# Side-chain requirements of a nanobody designed against a Sulfurimonas heavy metal sensor

The target was a periplasmic heavy metal sensor from Sulfurimonas.

Target sequence: MKKTLLTLLTATMLLTGVSTLLNANQGDKAAKPFLIQGKLPHLTMMVKILWDDEDLALTPEQKTKLLTIRKHTMGTAKTLKIQIIKLENEVVKRSNENAKPASLKALVDDIAKLRAEATMVHLDCIYDTRMILSEDQLYVVE

Starting nanobody, numbered sequentially like the target: QVQLQESGGGLVQAGGSLRLSCAASGNIRSFNFMGWYRQAPGKEREFVAAIKWSGSTYYADSVKGRFTISRDNAKNTVYLQMNSLKPEDTAVYYCASGGWIYWGQGTQVTVSS

This is the structural model for those sequences.
């Protein structure tokens, strides 16, 4: 497996394939690297919006901890999403070229591992945020 | 189960206005905090506006003063009044609720120069 060829093909496919037809629905699917869909809250996003909300009333100590969680979670998820998109685009390209399914297994296995990792990042974020916030604060964001 | 249905998108000239609606059905406890996001082609989904059941509102800096979010709690419906529209506002607009668990399918807004 040659790194140079894969990198070049991935970059070309992103520029030509993403812009054409499936902007709303395809973009929405590509933005969700998780295995569990529509069942888990996105607490980092909620806390960011409600940062200075008087009902949430985050303390300075809580803000410091939550900023650390937000930076790690959003950074890691973004990196994983980019990797997942590249591999999925390669699978689609080779499938459109009538590649035998067995030849795609390694790529599919890698996608599954990355999506599992993204799912664990999301679960860790939920757990860590819930441990920082009080019950009353959780009611505001959940 | 919660369902969110956006409506009101369309084509409008720069400087114009549109009003989006998001009708929500299902578990009312999921509607304490509702919001709008948007996604332009090739860009990541970005926050636009949100509203609490109490009526308190939150806006992205890029839309402050031009967009107004409101809600009708009797109808479980949230509105986004978009004024002074710019070509940069062109995107699919999504409604969200339930700690951002639930999302609608989106409505296209296109602002022509």
């Amino acid at each position: 497996m040659k790194k140079t060829l894969l990198t070049l093909l991935t970059a070309t496919m992103l520029l030509t394939g993403v812009s054409t037809l499936l902007n709303a629905n395809q973009g929405d699917k590509a933005a969700k690297p998780f295995l569990i869909q529509g069942k888990l809250p996105h607490l980092t996003m909620m806390v960011k919006i409600l940062w200075d909300d008087e009902d949430l009333a985050l303390t300075p100590e809580q803000k410091t901890k939550l900023l650390t969680i937000r930076k790690h979670t959003m950074g890691t998820a973004k990196t994983l999403k980019i990797q997942i998109i590249k591999l999925e685009n390669e699978v689609v390209k080779r499938s459109n070229e009538n590649a035998k399914p067995a030849s795609l297994k390694a790529l599919v296995d890698d996608i599954a591992k990355l999506r599992a990792e993204a799912t664990m990042v999301h679960l860790d974020c939920i757990y860590d945020t819930r441990m920082i916030l009080s019950e009353d604060q959780l009611y505001v964001v959940e | 189960q919660v369902q969110l249905q956006e409506s009101g998108g369309g084509l409008v000239q720069a400087g114009g206005s549109l009003r989006l609606s998001c009708a929500a059905s299902g578990n009312i406890r999921s509607f304490n905090f509702m919001g709008w996001y948007r996604q332009a082609p090739g860009k990541e989904r970005e926050f636009v506006a949100a509203i609490k059941w109490s009526g308190s509102t939150y806006y992205a800096d890029s839309v402050k003063g031009r967009f107004t979010i409101s809600r009708d709690n009797a109808k479980n419906t949230v509105y986004l009044q978009m004024n002074s529209l710019k070509p940069e506002d062109t995107a699919v607009y999504y409604c969200a609720s339930g700690g951002w668990i639930y999302w609608g399918q989106g409505t296209q807004v296109t602002v022509s120069s």

All structures and changes in binding were computational predictions, and none was checked by experiment.

## 1. G99→R

The first trial replaced binder G99, a CDR3 residue whose backbone formed a hydrogen bond with that of target H42. The edit was flagged for a possible loss of affinity, and the parent sequence was retained. The complex could no longer be modelled with confidence, so no new contacts could be assigned. A long side chain may have been hard to accommodate where the two backbones approached so closely.

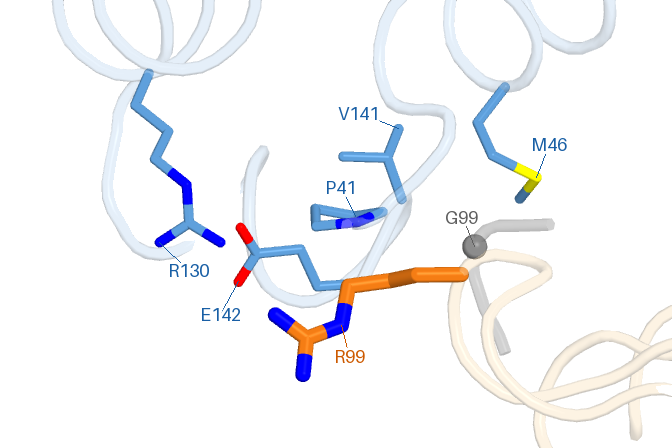
Binder edit G99→R near target P41, M46, R130, V141 and E142, with the old residue in gray, the new one in orange and the target in blue. Only one of the repeated predictions is pictured each time, with dashes for its possible hydrogen bonds; a bond that most other predictions lack is treated as absent in the text.

## 2. N32→R + Y58→F

Binder N32, in CDR1, had no persistent contact with the target, while Y58, in CDR2, lay against target I49 and L50 and hydrogen-bonded to D53. Predicted binding was stronger after the paired edits, and this design became the parent sequence.

The nanobody settled in a different position. R32 rested against target Y139, hydrogen-bonded to it, and reached the backbone of both Y139 and E142. F58 kept the hydrophobic contacts but lacked the hydroxyl needed for the bond to D53. Arginine's reach and hydrogen-bond donors offered a plausible explanation, although the trial could not apportion credit between the edits.

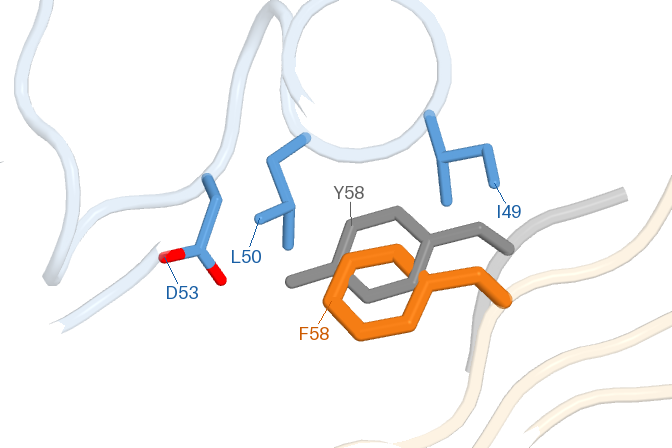
Binder edit Y58→F beside target I49, L50 and D53.

## 3. I101→Y

Binder I101, in CDR3, lay along the target loop formed by G38, K39, L40 and P41. With tyrosine there, the model indicated impaired binding, and the edit was discarded. Y101 still met K39, L40 and P41, but the nanobody moved and contact with G38 was lost. The large, flat ring probably followed the loop's contour less well than isoleucine.

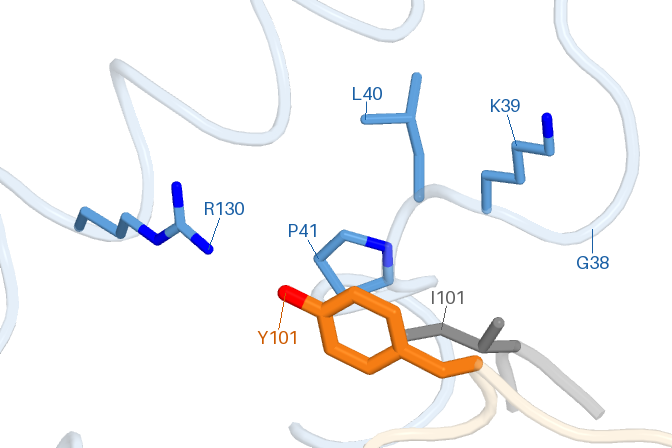
Binder edit I101→Y with target G38, K39, L40, P41 and R130.

## 4. F58→A

The ring of binder F58 covered I49 and L50 on a target helix. Shortening it to alanine pointed to a large possible loss of affinity, leaving the parent sequence in place. No reliable arrangement of the complex emerged. A methyl group was presumably too small to shield these hydrophobic residues from water, which suggested that the ring mattered far more than the hydroxyl removed earlier.

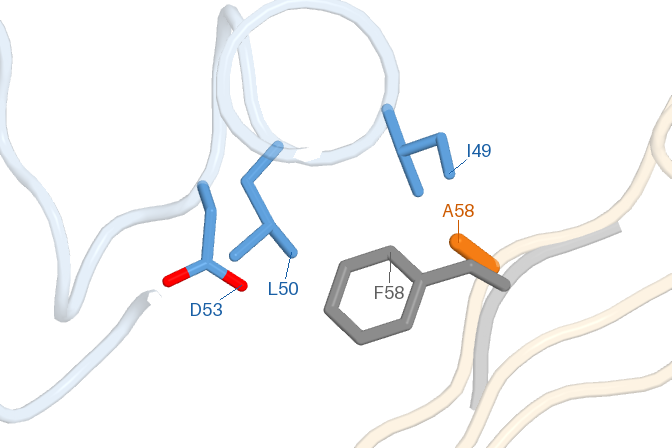
Binder edit F58→A beside target I49, L50 and D53.

## 5. I101→N

This trial replaced binder I101, the nonpolar partner of target G38 to P41, with a polar residue of similar size. Binding was predicted to be weaker, and the edit was not kept.

In an altered binding position, N101 hydrogen-bonded to the backbone of target K39 through both its main chain and its side chain. It touched K39, L40 and P41 but, like tyrosine, missed G38. An amide gives up bonds to water on entering an interface, so the new bonds may not have repaid the loss of isoleucine's close nonpolar fit.

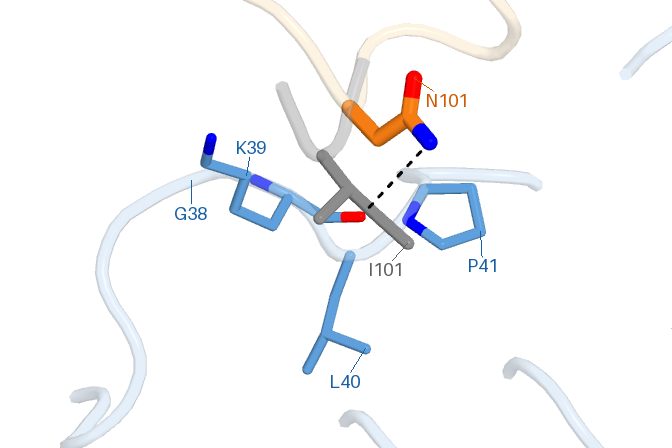
Binder edit I101→N along target G38, K39, L40 and P41.

## 6. W100→Y

Binder W100, in CDR3, spanned target H42 and the helical residues M45, M46 and I49. The model reported severely impaired binding with tyrosine, and the parent sequence stood.

The nanobody was displaced, with Y100 only grazing target K39, and neighbouring binder I101 lost its hold on G38, K39 and L40. Aromatic character alone was evidently insufficient. The broader indole of tryptophan probably both covered the hydrophobic patch and held the rest of CDR3 in place.

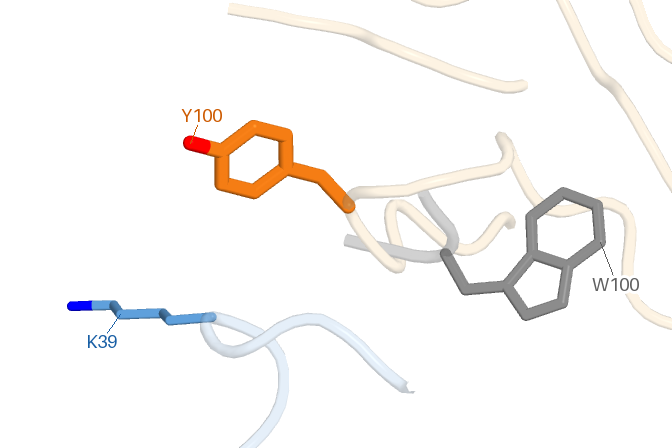
Binder edit W100→Y near target K39, with the earlier binder superimposed on the new pose.

## 7. W100→T + I101→L

Together, binder W100 and I101 covered the target from the G38 to H42 loop through to M45, M46 and I49. Replacing both carried a warning of a large possible drop in affinity, and neither edit was adopted.

T100 made only marginal contact with target P41, and L101 with G38. As the nanobody moved, binder F33 left target I49 and binder W103 left target M45. Removal of the indole was a likely contributor, given the previous trial, but the effect of leucine could not be separated from it.

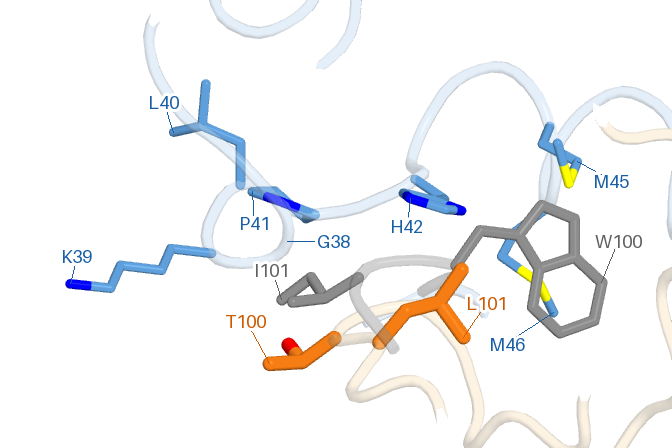
Binder edits W100→T + I101→L with target G38 to H42, M45 and M46.

## 8. G99→D

Aspartate was placed at binder G99, the backbone partner of target H42. Computed binding was much weaker, so glycine was retained. As with arginine, the model found no dependable binding mode. Because both charges were unfavorable, crowding or the cost of burying a charge seemed a likelier cause than its sign alone.

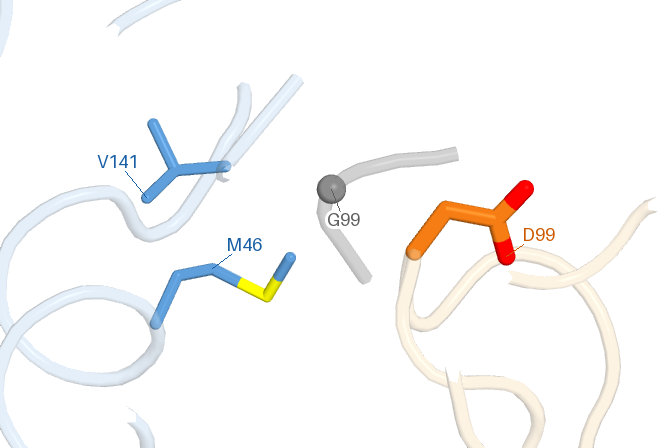
Binder edit G99→D near target M46 and V141.

## 9. R32→Y

Binder R32 lay against target Y139 and formed hydrogen bonds with that residue and the backbone of E142. The prediction for tyrosine was impaired binding, and the parent sequence was unchanged.

Y32 merely brushed Y139, while binder R29 took up hydrogen bonds to the backbone of Y139 and E142. This suggested that the target's C-terminal backbone suited a guanidinium group, and that R29 was an incomplete substitute. It also supported a contribution from R32 in the second trial.

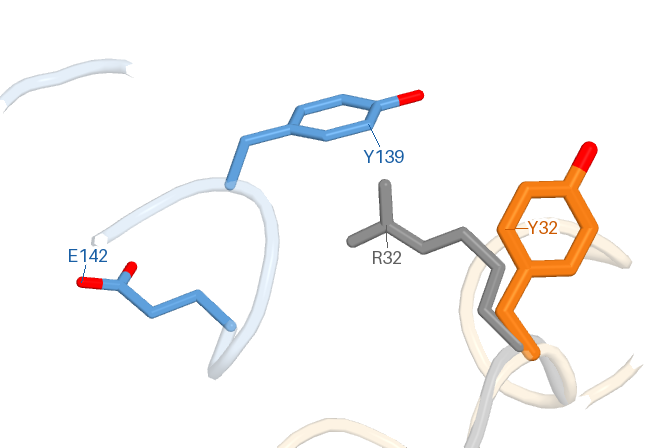
Binder edit R32→Y beside target Y139 and E142.

## 10. F33→I

Binder F33, in CDR1, contacted M46, I49 and L50 on the target helix. Isoleucine was flagged for a possible gain in affinity and was carried into the parent sequence.

After an adjustment of the nanobody's position, I33 touched M46 and L50 but not I49. The contacts alone did not explain the gain. A more compact hydrophobic side chain may have allowed the surrounding residues to seat better.

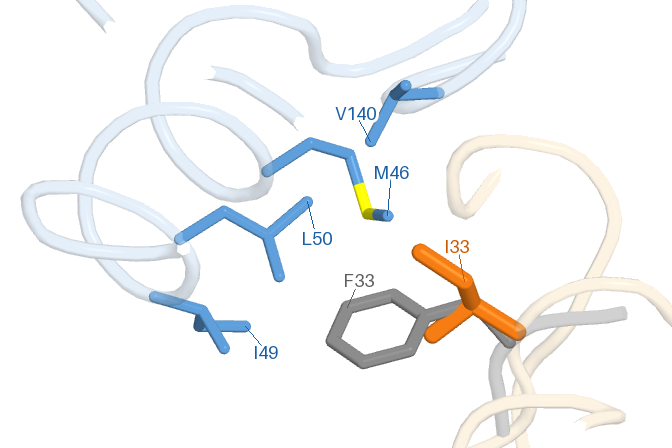
Binder edit F33→I with target M46, I49, L50 and V140.

## 11. R32→D

In the new parent sequence, binder R32 rested against target Y139. Reversing its charge gave weaker predicted binding, and arginine was kept.

The nanobody shifted, leaving D32 scarcely in contact with Y139. Binder R29 again stepped in, lying against Y139 and bonding to its backbone and that of E142. Aspartate is short and cannot donate hydrogen bonds when ionized, so, like tyrosine, it probably could not match arginine's long reach and array of donors.

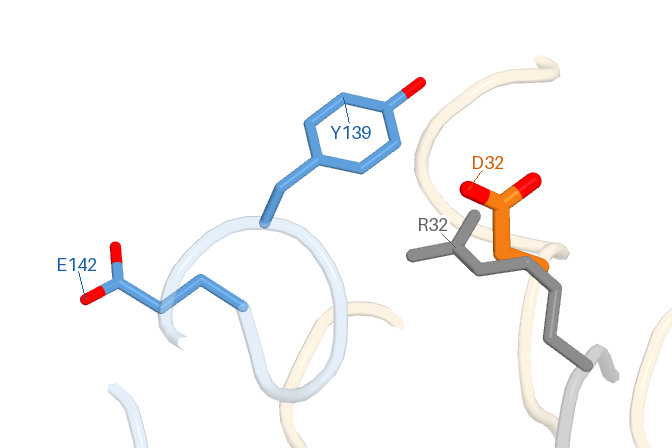
Binder edit R32→D beside target Y139 and E142.

## 12. I33→R

Binder I33 sat against the nonpolar side chains of target M46 and L50. With arginine, the model indicated greatly impaired binding, and the edit was rejected. The placement of the nanobody became too uncertain to read contacts from it. Both phenylalanine and isoleucine had been accommodated here, suggesting that a charged group was poorly suited to this hydrophobic surface.

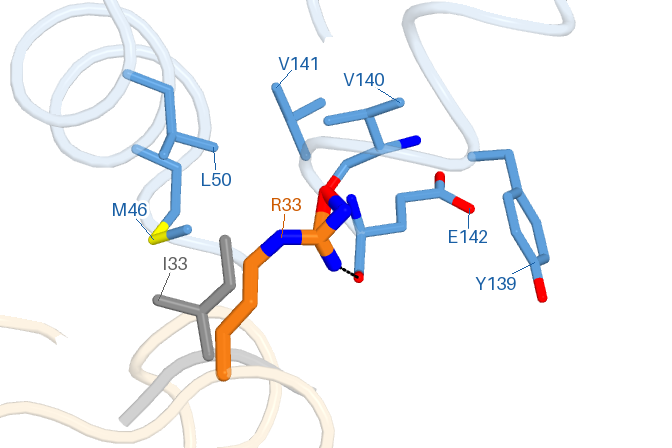
Binder edit I33→R near target M46, L50 and Y139 to E142.

## 13. K52→S

Binder K52, in CDR2, formed salt bridges with D53 and D55 in a target loop. Serine raised the prospect of a large loss of affinity, and the parent sequence was retained.

S52 made no lasting contact. In the rearranged complex, binder S54 and S56 hydrogen-bonded to target D55 and D53, respectively, and binder R45 moved away from the like-charged target K32. However, binder Y37 lost target M45, and binder W100 lost target H42. Neutral hydrogen bonds apparently could not replace a charge pairing that may also have oriented the whole nanobody.

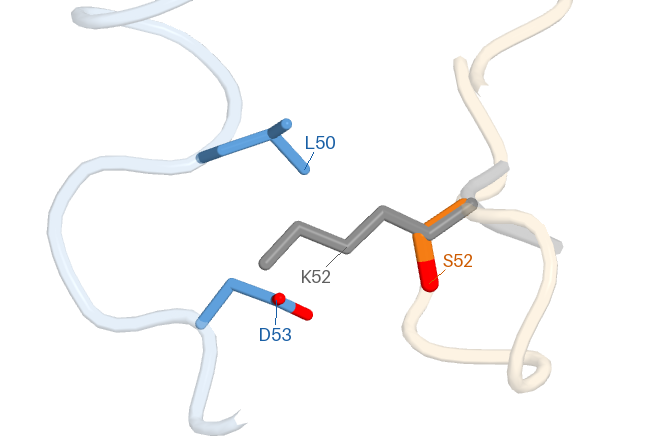
Binder edit K52→S near target L50 and D53, with the earlier binder superimposed on the new pose.

## 14. G99→A

This trial added a methyl group to binder G99, which met target H42 through its backbone. Binding was predicted to be stronger, and alanine entered the parent sequence.

A99 preserved the hydrogen bond to H42 and gained contact with target E142. The small, neutral group probably filled a space unsuited to arginine or aspartate. Alanine is also less flexible than glycine and may have steadied CDR3.

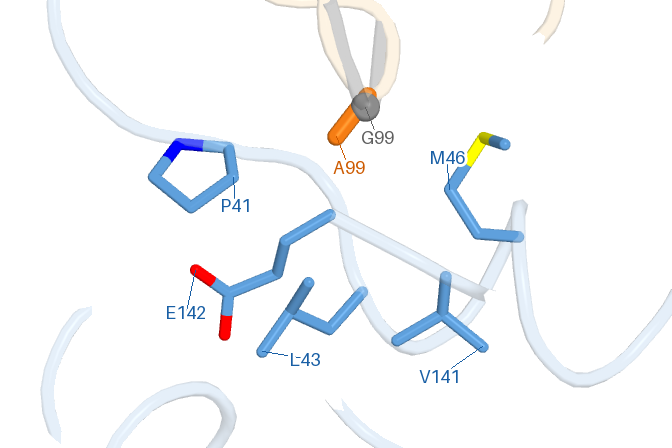
Binder edit G99→A among target P41, L43, M46, V141 and E142.

## 15. A99→V

Binder A99, which bonded to the backbone of target H42 and touched E142, was enlarged to valine. The model indicated impaired binding, so alanine was kept.

V99 retained both interactions and also reached target P41, L43 and M46, while binder R32 gained a hydrogen bond to target Y139. The nanobody moved, however, and binder I33 lost target L50. The branched side chain may have overfilled the space, gaining local contacts at the expense of the wider fit.

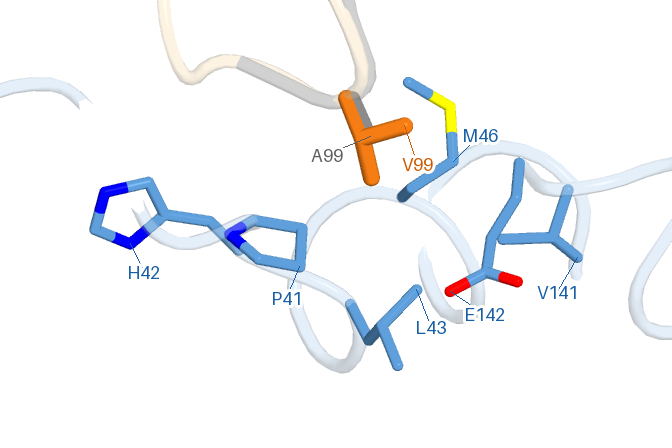
Binder edit A99→V among target P41, H42, L43, M46, V141 and E142.

## What the predictions favor at this target

The best design combined N32→R + F33→I + Y58→F + G99→A. Its interface was modelled with confidence, and its predicted binding was far stronger than that of the starting nanobody.

Final sequence: QVQLQESGGGLVQAGGSLRLSCAASGNIRSFRIMGWYRQAPGKEREFVAAIKWSGSTFYADSVKGRFTISRDNAKNTVYLQMNSLKPEDTAVYYCASGAWIYWGQGTQVTVSS

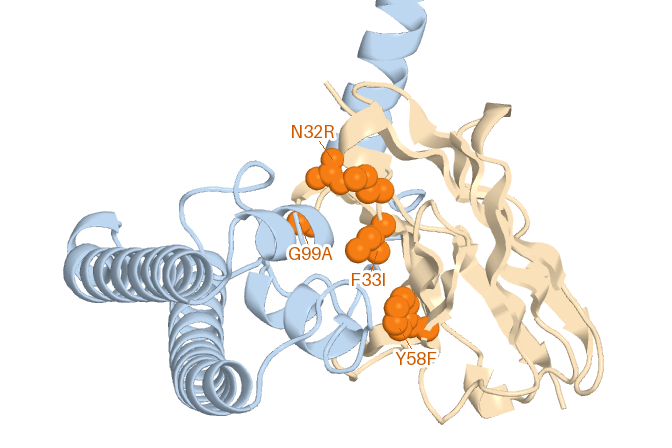
The final complex, with the target in pale blue, the binder in pale orange and side chains that differ from the start as orange spheres.

The predictions favored hydrophobic coverage of target M45, M46, I49 and L50, provided by tryptophan at binder position 100, an aromatic ring at 58 and a compact nonpolar residue at 33. Binder framework residues Y37 and F47 added to this coverage, and binder E44 formed a salt bridge with target K81, although none of these was varied. Along the target loop from G38 to H42, the preferred binder residues were isoleucine at 101 and alanine at 99, whose backbone bonded to H42. Positive charge was favored in specific places: lysine at binder 52 for target D53 and D55, and arginine at binder 32 for target Y139 and the nearby backbone.

The predictions argued against shrinking binder W100 or F58, removing the charge of K52 or R32, introducing arginine at 33, placing tyrosine or asparagine at 101, or exceeding the size of alanine at 99. Additional contacts were no assurance of stronger predicted binding, and the favored side chains appeared to be those that let the whole interface fit together.